Biochemist: The target is a bacterial rubredoxin-like domain-containing protein: MDNKFRCKVCGYNYGDYVWGEDGKTPSFEICPCCGTTFGHEDVTIEGIQKKRRDWISGGGKWFVEKERPSNWTMEKQLNEAGIEI

The starting binder is an antibody Fv: VH: QVQLKESGPGLVQPSQTLSLTCTVSGFSLEDYPINWVRQATGRGLEWMGGVALLDYQSYNSALKSRLTITRDTSKSQVFLKMHSLQSEDTATYYCARIVFGSSPSEDEFDAWGQGTTVTVSS VL: DIQMTQSPASLSASLGETVTIECRASEDVRYLLAWYQQKPGKSPQLLIYNADNLFTGVPSRFSGSGSGTQYSLKINSLQSEDVASYFCQHRRNMIFTFGGGTKLELK

The two are predicted to dock like this:
Amino acid sequence: MDNKFRCKVCGYNYGDYVWGEDGKTPSFEICPCCGTTFGHEDVTIEGIQKKRRDWISGGGKWFVEKERPSNWTMEKQLNEAGIEI
Amino acid sequence: QVQLKESGPGLVQPSQTLSLTCTVSGFSLEDYPINWVRQATGRGLEWMGGVALLDYQSYNSALKSRLTITRDTSKSQVFLKMHSLQSEDTATYYCARIVFGSSPSEDEFDAWGQGTTVTVSS
Amino acid sequence: DIQMTQSPASLSASLGETVTIECRASEDVRYLLAWYQQKPGKSPQLLIYNADNLFTGVPSRFSGSGSGTQYSLKINSLQSEDVASYFCQHRRNMIFTFGGGTKLELK
Repeated sequence: MDNKFRCKVCGYNYGDYVWGEDGKTPSFEICPCCGTTFGHEDVTIEGIQKKRRDWISGGGKWFVEKERPSNWTMEKQLNEAGIEI
Repeated sequence: QVQLKESGPGLVQPSQTLSLTCTVSGFSLEDYPINWVRQATGRGLEWMGGVALLDYQSYNSALKSRLTITRDTSKSQVFLKMHSLQSEDTATYYCARIVFGSSPSEDEFDAWGQGTTVTVSS
Repeated sequence: DIQMTQSPASLSASLGETVTIECRASEDVRYLLAWYQQKPGKSPQLLIYNADNLFTGVPSRFSGSGSGTQYSLKINSLQSEDVASYFCQHRRNMIFTFGGGTKLELK
């Protein structure tokens, strides 16, 4: 309920439902931060964790760089989303 | 190697139901969505619909009332059924793996079938 | 559904010229826009994804740009092999609507 707008992998606030209002209907939109397709890499907990590890090990690079906010850091985003590494 | 191939009847009569099969190889349907796209001669590409992981489906709203796309992952096949055919449904029908995701690679790029021509005659 | 309006519908240009094809969406597609090339009798081939990323093997004379609802494909220094139809496509929400296409011909 509380983070239905956030990417399950990187914590990016997409600004709209990523898995629908019910949390069960993938949007198949793409996270501009980590590049996760909602309904593909994030279907299982294991998939989420694997994609997150790969994204972090790659330096937290943005999939759509033009969408990266000024003063963005990976650490601040993960903390805001309540994601512990 | 990734391949997709469309098969089905080349000639159908108006008001009949079209049934097409897309057979894939080189990847698992459990990992990739498959879409159907058609093109009438000398016209543009029209996305029809697709079936994704966990059997989620999406459809072009103009076709949704008469179109059903399903799959059988154990047979590596995706199916298209479209009811109430008319002459404007005459087209080449493609199935395609359209890649969307974080890390496009040589093994995760778009792939299209060669297409199959369907003529709706009176 | 998001409507995709592509212009021009046809375009005639000389070798070595620069051409631009426009694509307008009825709603923000958030850079999730692709460009395809289709030669007669062939399946479409991906040129550009995410508005401005060249797909592997695509010549650097192709480039994409835009944001929001307005996107463009540019072909610098037109070559004879670039004679084809070109389509934009958005990729939001498992919906893959194409623009109406642009036929590119040599003068």

How does it sit?

Structural biologist: H: and L: mark heavy and light chain residues, numbered sequentially along each chain; target residues have no prefix. H:A52, H:Y56 and L:M94 gather around F28, while H:S102 hydrogen-bonds to E41 and K51. L:Y31 lies against V64, K66 and E67, and salt bridges join L:D52 to K66 and L:R92 to E29. All structures and outcomes here are computed, not measured.

Biochemist: Each step edits the template, our best design so far. Can V to N at position H:99 out-bind the start?

Structural biologist: Yes, it is predicted to, and it becomes the template. Neither residue holds a target contact, so the effect seems indirect. L:Y31 gains contact with P32 and a hydrogen bond to the I30 backbone, and L:L32 meets E29.

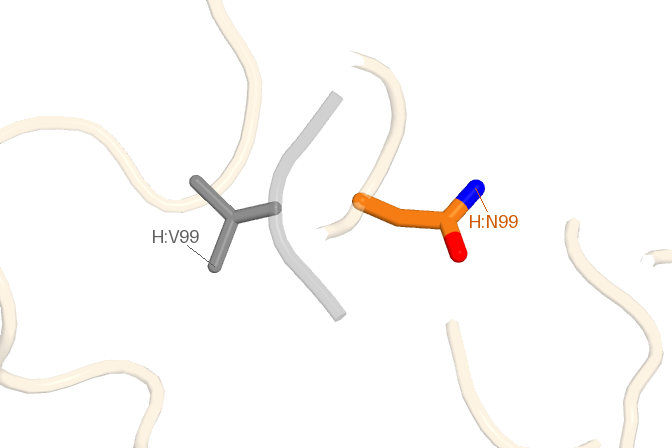
V to N at H:99, old side chain gray and new orange; target residues, blue in close-ups, are too distant to appear. Here and below, any dashes link polar atoms that lie close in one sampled model; the text follows the consensus of the predictions, so the two can differ.

Biochemist: Would M to P at position L:94 be an upgrade?

Structural biologist: No, a predicted downgrade. Proline still touches F28, but the backbone hydrogen bond with S27 disappears, plausibly because proline has no amide hydrogen. The pose shifts, separating H:A52 from F28 and H:Y56 from K24 and T25.

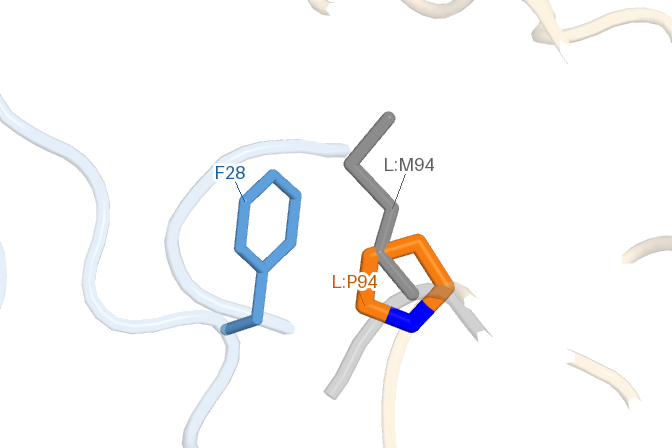
M to P at L:94 beside F28, with the old binder overlaid on the new pose.

Biochemist: Is binding preserved, improved or reduced after D to S at position H:110 and Y to F at position L:31?

Structural biologist: Improved, as modelled, and both carry forward. Without its hydroxyl, the ring trades the I30 hydrogen bond for nonpolar contact there, keeping P32 and V64 but leaving E67. That patch may prefer a hydrophobic ring, though H:110, with no lasting contact either way, could contribute indirectly.

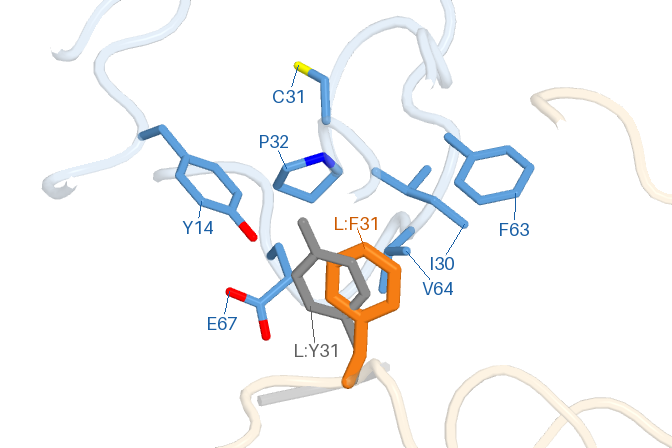
Y to F at L:31 among I30, P32, V64 and E67.

Biochemist: What happens with Y to F at position H:56 and D to Y at position L:52?

Structural biologist: Binding is expected to improve, so both join the template. H:F56 adds P26 to its contacts with T25 and F28. L:Y52 gives up the salt bridge to lie against V64 and K66. Both rings may cover more nonpolar surface, but I cannot divide the credit.

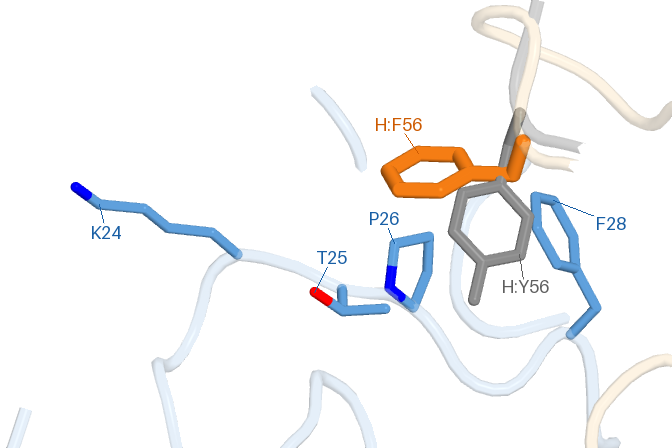
Y to F at H:56 beside T25, P26 and F28.

Biochemist: Should Q to T at position H:57 bind worse than the template?

Structural biologist: No, the prediction is about the same, and the template stays. Neither side chain steadily engages the target.

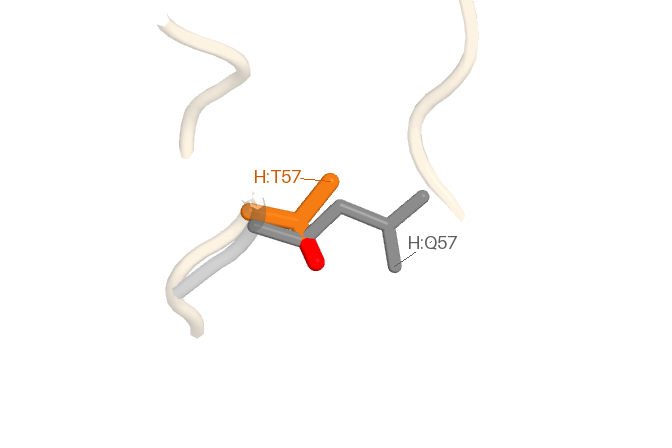
Q to T at H:57, with no target residue near enough to draw.

Biochemist: Does F to P at position H:56 weaken the interaction?

Structural biologist: Yes, predicted binding drops sharply. Proline loses the ring's contacts with T25, P26 and F28, and L:N50 leaves F63. This lone edit suggests that covering the patch matters, although proline may also distort the loop.

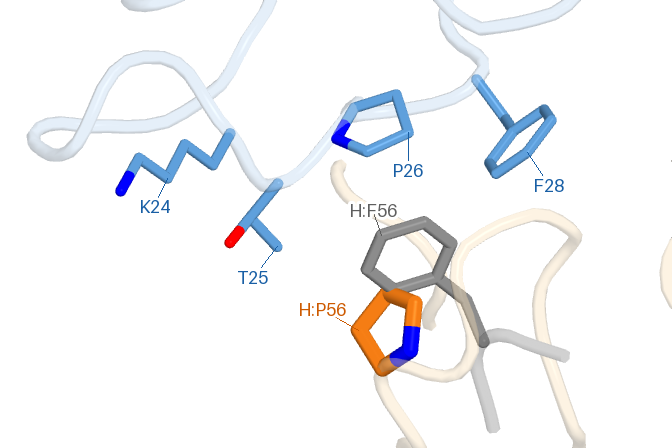
F to P at H:56, shown with T25, P26 and F28.

Biochemist: Can F to Y at position H:56 with F to A at position L:31 out-bind the template?

Structural biologist: No, it is predicted to fall far short. H:Y56 hydrogen-bonds to the K24 backbone but loses F28. L:A31 only grazes E67, where the ring covers I30, P32, F63 and V64. Uncovering that hydrophobic patch is probably costly, though either edit could be responsible.

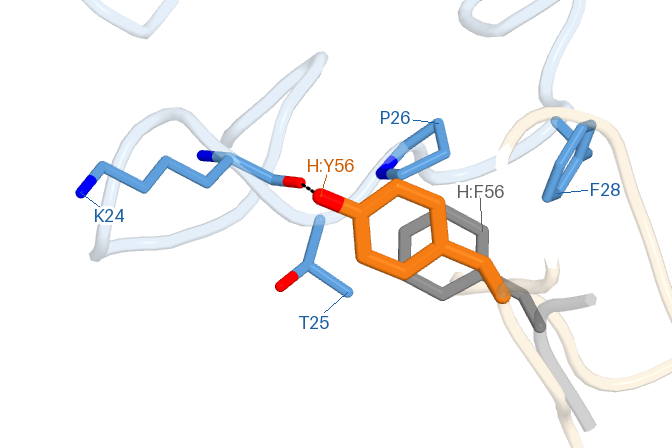
F to Y at H:56 near K24, T25, P26 and F28.

Biochemist: Suppose we swap F to I at position H:56 and S to F at position H:102. An upgrade?

Structural biologist: No, a computed downgrade. Isoleucine keeps P26 and F28 but misses T25. H:F102 loses serine's hydrogen bond to the G35 backbone and merely brushes its surroundings, perhaps being too bulky to settle there. The bond between L:M94 and S27 also goes.

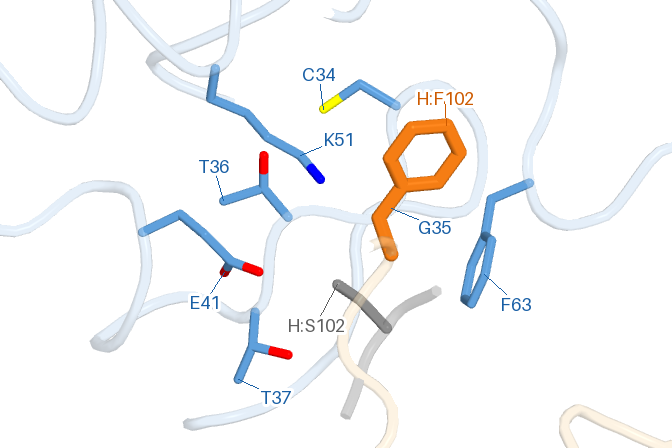
S to F at H:102 among G35, E41, K51 and F63.

Biochemist: Do P to I at position H:33 and R to L at position L:91 preserve, improve or reduce binding?

Structural biologist: Predicted binding improves, and both enter the template. H:I33 reaches F28, which proline does not. L:L91 surrenders arginine's I30 contact and hydrogen bond to the F28 backbone, and just skims E29. Meanwhile H:S102 gains hydrogen bonds with G35 and K51, and H:F100 leaves F28 and T37. The gains apparently outweigh the losses, but neither edit is isolated.

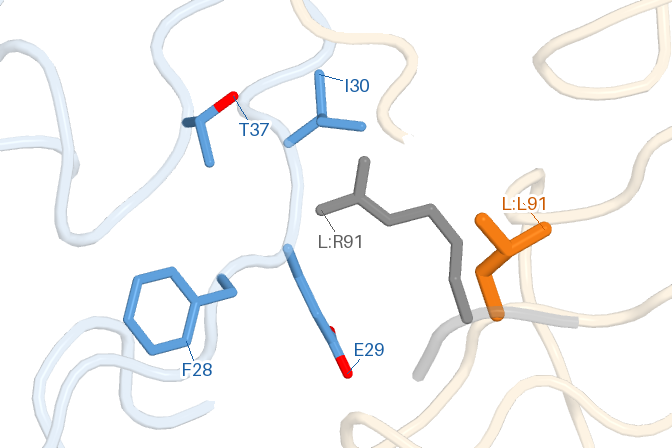
R to L at L:91 near F28, E29 and I30.

Biochemist: What would S to G at position H:102 do?

Structural biologist: It would greatly weaken modelled binding. Serine hydrogen-bonds with G35 and K51 and rests against F63; glycine makes only glancing contacts. Losing the hydroxyl and loosening the backbone probably unseat the loop.

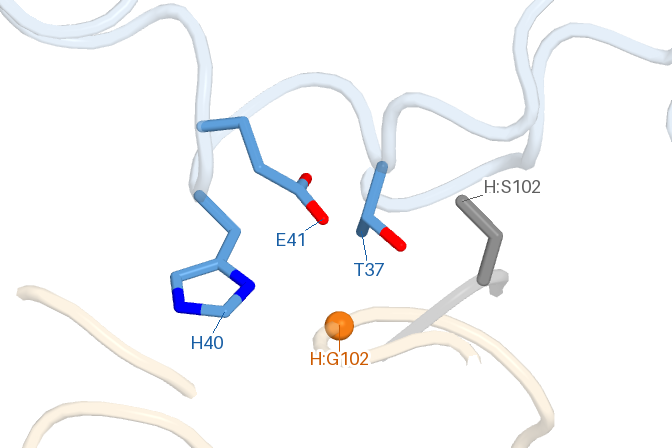
S to G at H:102 with T37, H40 and E41, the old binder overlaid on the new pose.

Biochemist: Should L to G at position H:53 bind worse than the template?

Structural biologist: Yes, far worse by prediction. Leucine spans F28 and H40, whereas glycine scarcely reaches H40. New contacts from H:D31 to H40 and H:L54 to V43 apparently cannot replace that hydrophobic bulk.

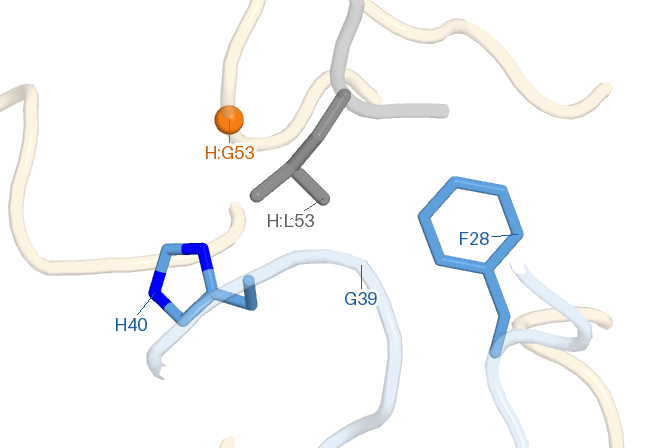
L to G at H:53 beside F28, G39 and H40.

Biochemist: Do F to Y at position L:31 and Y to D at position L:52 weaken the interaction?

Structural biologist: Yes, the predicted loss is large. These reversions restore the K66 salt bridge, but L:D52 loses V64, and L:Y31 leaves Y14, I30 and P32. H:L53 also comes off F28. Nonpolar coverage seems worth more here than charge pairing.

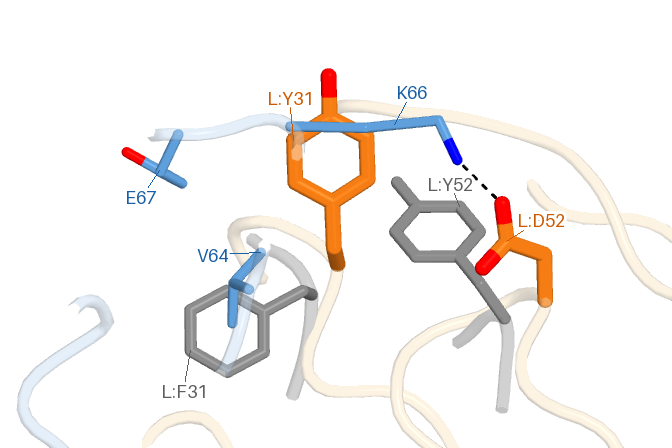
F to Y at L:31 and Y to D at L:52 near V64, K66 and E67, the old binder overlaid on the new pose.

Biochemist: Can F to Y at position H:56 with L to V at position L:32 beat the template?

Structural biologist: No, its computed binding falls far short. Tyrosine keeps the ring's contacts and adds a hydrogen bond to the K24 backbone, while the shorter valine loses E29 and hardly meets Y14. Lost reach is a plausible cause, but the added hydroxyl may also carry a cost.

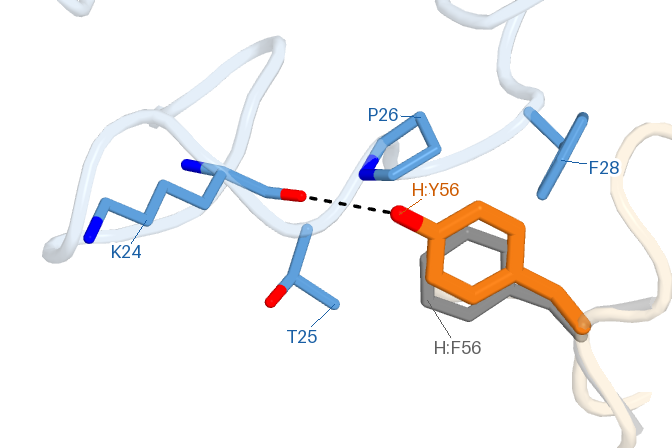
F to Y at H:56 alongside K24, T25, P26 and F28.

Biochemist: Would D to N at position H:31 plus S to T at position H:102 be an upgrade?

Structural biologist: No, more of a wash in the predictions, so the template stands. Threonine also carries a hydroxyl and reproduces serine's contacts with G35, K51 and F63. Either residue at H:31 only brushes H40.

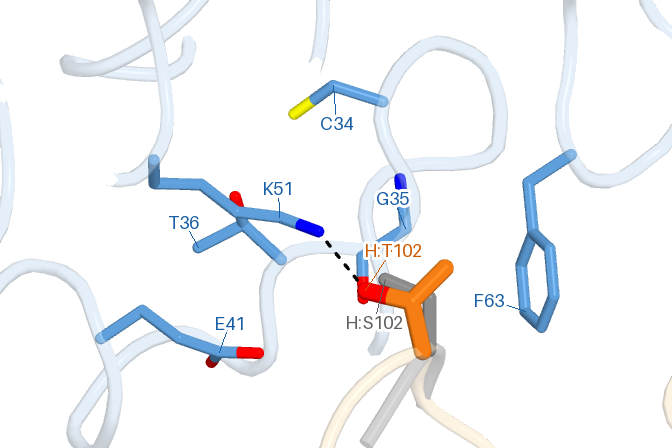
S to T at H:102 among G35, K51 and F63.

Biochemist: How does binding fare after F to V at position H:56 and N to Y at position L:53?

Structural biologist: Greatly reduced, as modelled. Valine retains F28 but seems too small to cover T25 and P26. At L:53, the hydrogen bond moves from the backbone of F63 to that of E65, which may matter too.

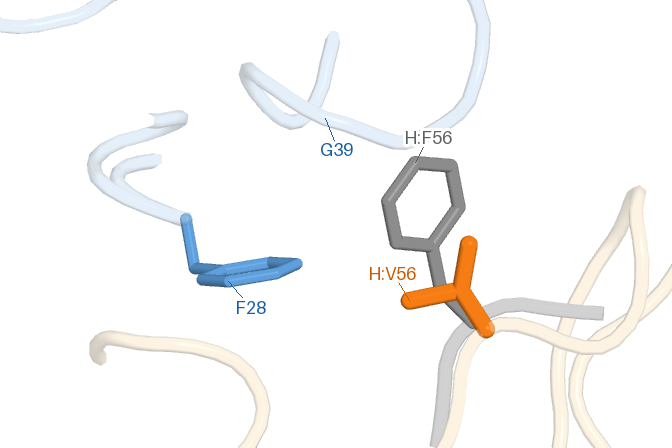
F to V at H:56 with F28 and G39, the old binder overlaid on the new pose.

Biochemist: Suppose L to V at position H:53 and F to V at position H:100 are introduced. What happens?

Structural biologist: Binding is expected to weaken severely. H:V53 keeps F28 but loses H40, again suggesting that reach matters. H:F100 only skims I30 and F63, and valine just I30, though the ring might also support its own loop.

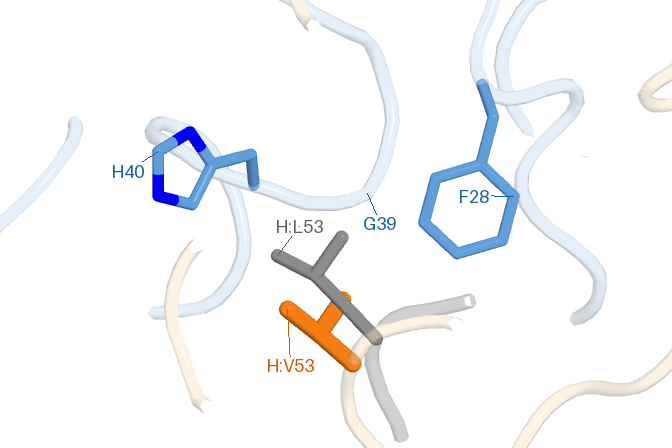
L to V at H:53 near F28, G39 and H40.

Biochemist: Should E to D at position H:106 with L to F at position L:32 bind worse?

Structural biologist: Yes, it is predicted to be much worse. H:D106 loses a faint F63 contact, and L:F32 exchanges E29 for Y14 and I30. The larger ring may displace L:F31, which loses I30. H:S102 also loses F63 and a hydrogen bond to G35.

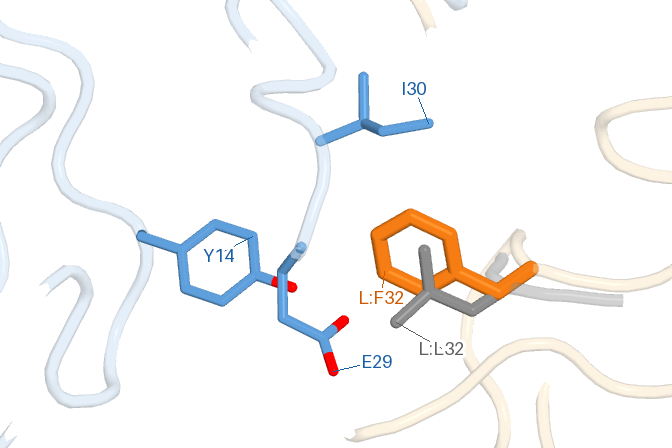
L to F at L:32 beside Y14, E29 and I30.

Biochemist: Do A to I at position H:52 and G to K at position H:101 weaken the interaction?

Structural biologist: Yes, greatly, in the prediction. H:I52 still touches F28, and lysine replaces glycine's light contacts with a hydrogen bond to H40. However, H:I33 loses F28 and H:S102 its backbone pairing with G35, suggesting that the added bulk crowds neighbours.

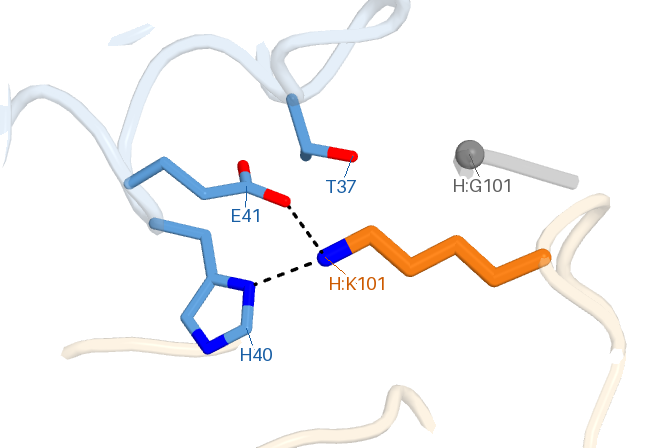
G to K at H:101 near T37, H40 and E41, the old binder overlaid on the new pose.

Biochemist: Which design comes out best?

Structural biologist: The template from step nine, predicted to bind far better than the start, with a confidently modelled interface. It carries H:I33, H:F56, H:N99, H:S110, L:F31, L:Y52 and L:L91.

Its sequence is: VH: QVQLKESGPGLVQPSQTLSLTCTVSGFSLEDYIINWVRQATGRGLEWMGGVALLDFQSYNSALKSRLTITRDTSKSQVFLKMHSLQSEDTATYYCARINFGSSPSEDEFSAWGQGTTVTVSS VL: DIQMTQSPASLSASLGETVTIECRASEDVRFLLAWYQQKPGKSPQLLIYNAYNLFTGVPSRFSGSGSGTQYSLKINSLQSEDVASYFCQHLRNMIFTFGGGTKLELK

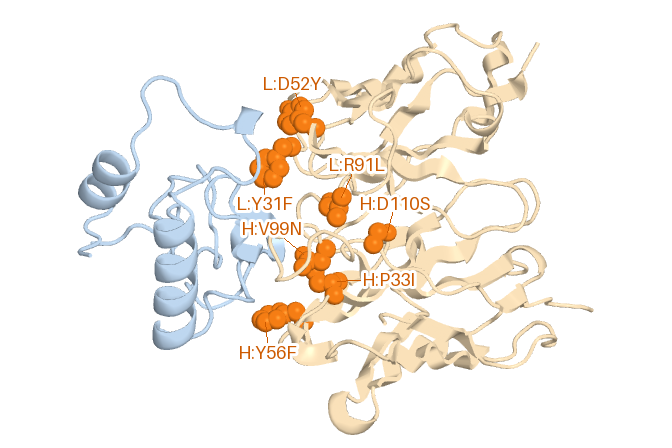
The whole final complex, target pale blue and binder pale orange, with side chains changed from the start as orange spheres.

Biochemist: What does this target want from a binder?

Structural biologist: The predictions favor hydrophobic cover around F28 from H:I33, H:A52, H:L53, H:F56 and L:M94, with leucine's reach to H40 and a ring spanning T25 and P26. They also favor aromatic L:F31 and L:Y52 around V64, though that evidence comes from paired edits. H:102 suits a small hydroxyl side chain, serine or threonine, bonding with G35 and K51. L:L32 rests against E29, while the unedited L:R92 pairs its positive charge with D16 and E29.

They disfavor proline at H:56 or L:94 and glycine at H:53 or H:102. Less certainly, paired edits argue against shrinking L:F31, resizing L:L32, or adding bulk at H:52 and H:101. An added hydrogen bond or salt bridge does not by itself promise better predicted binding, especially when nonpolar contact is lost with it.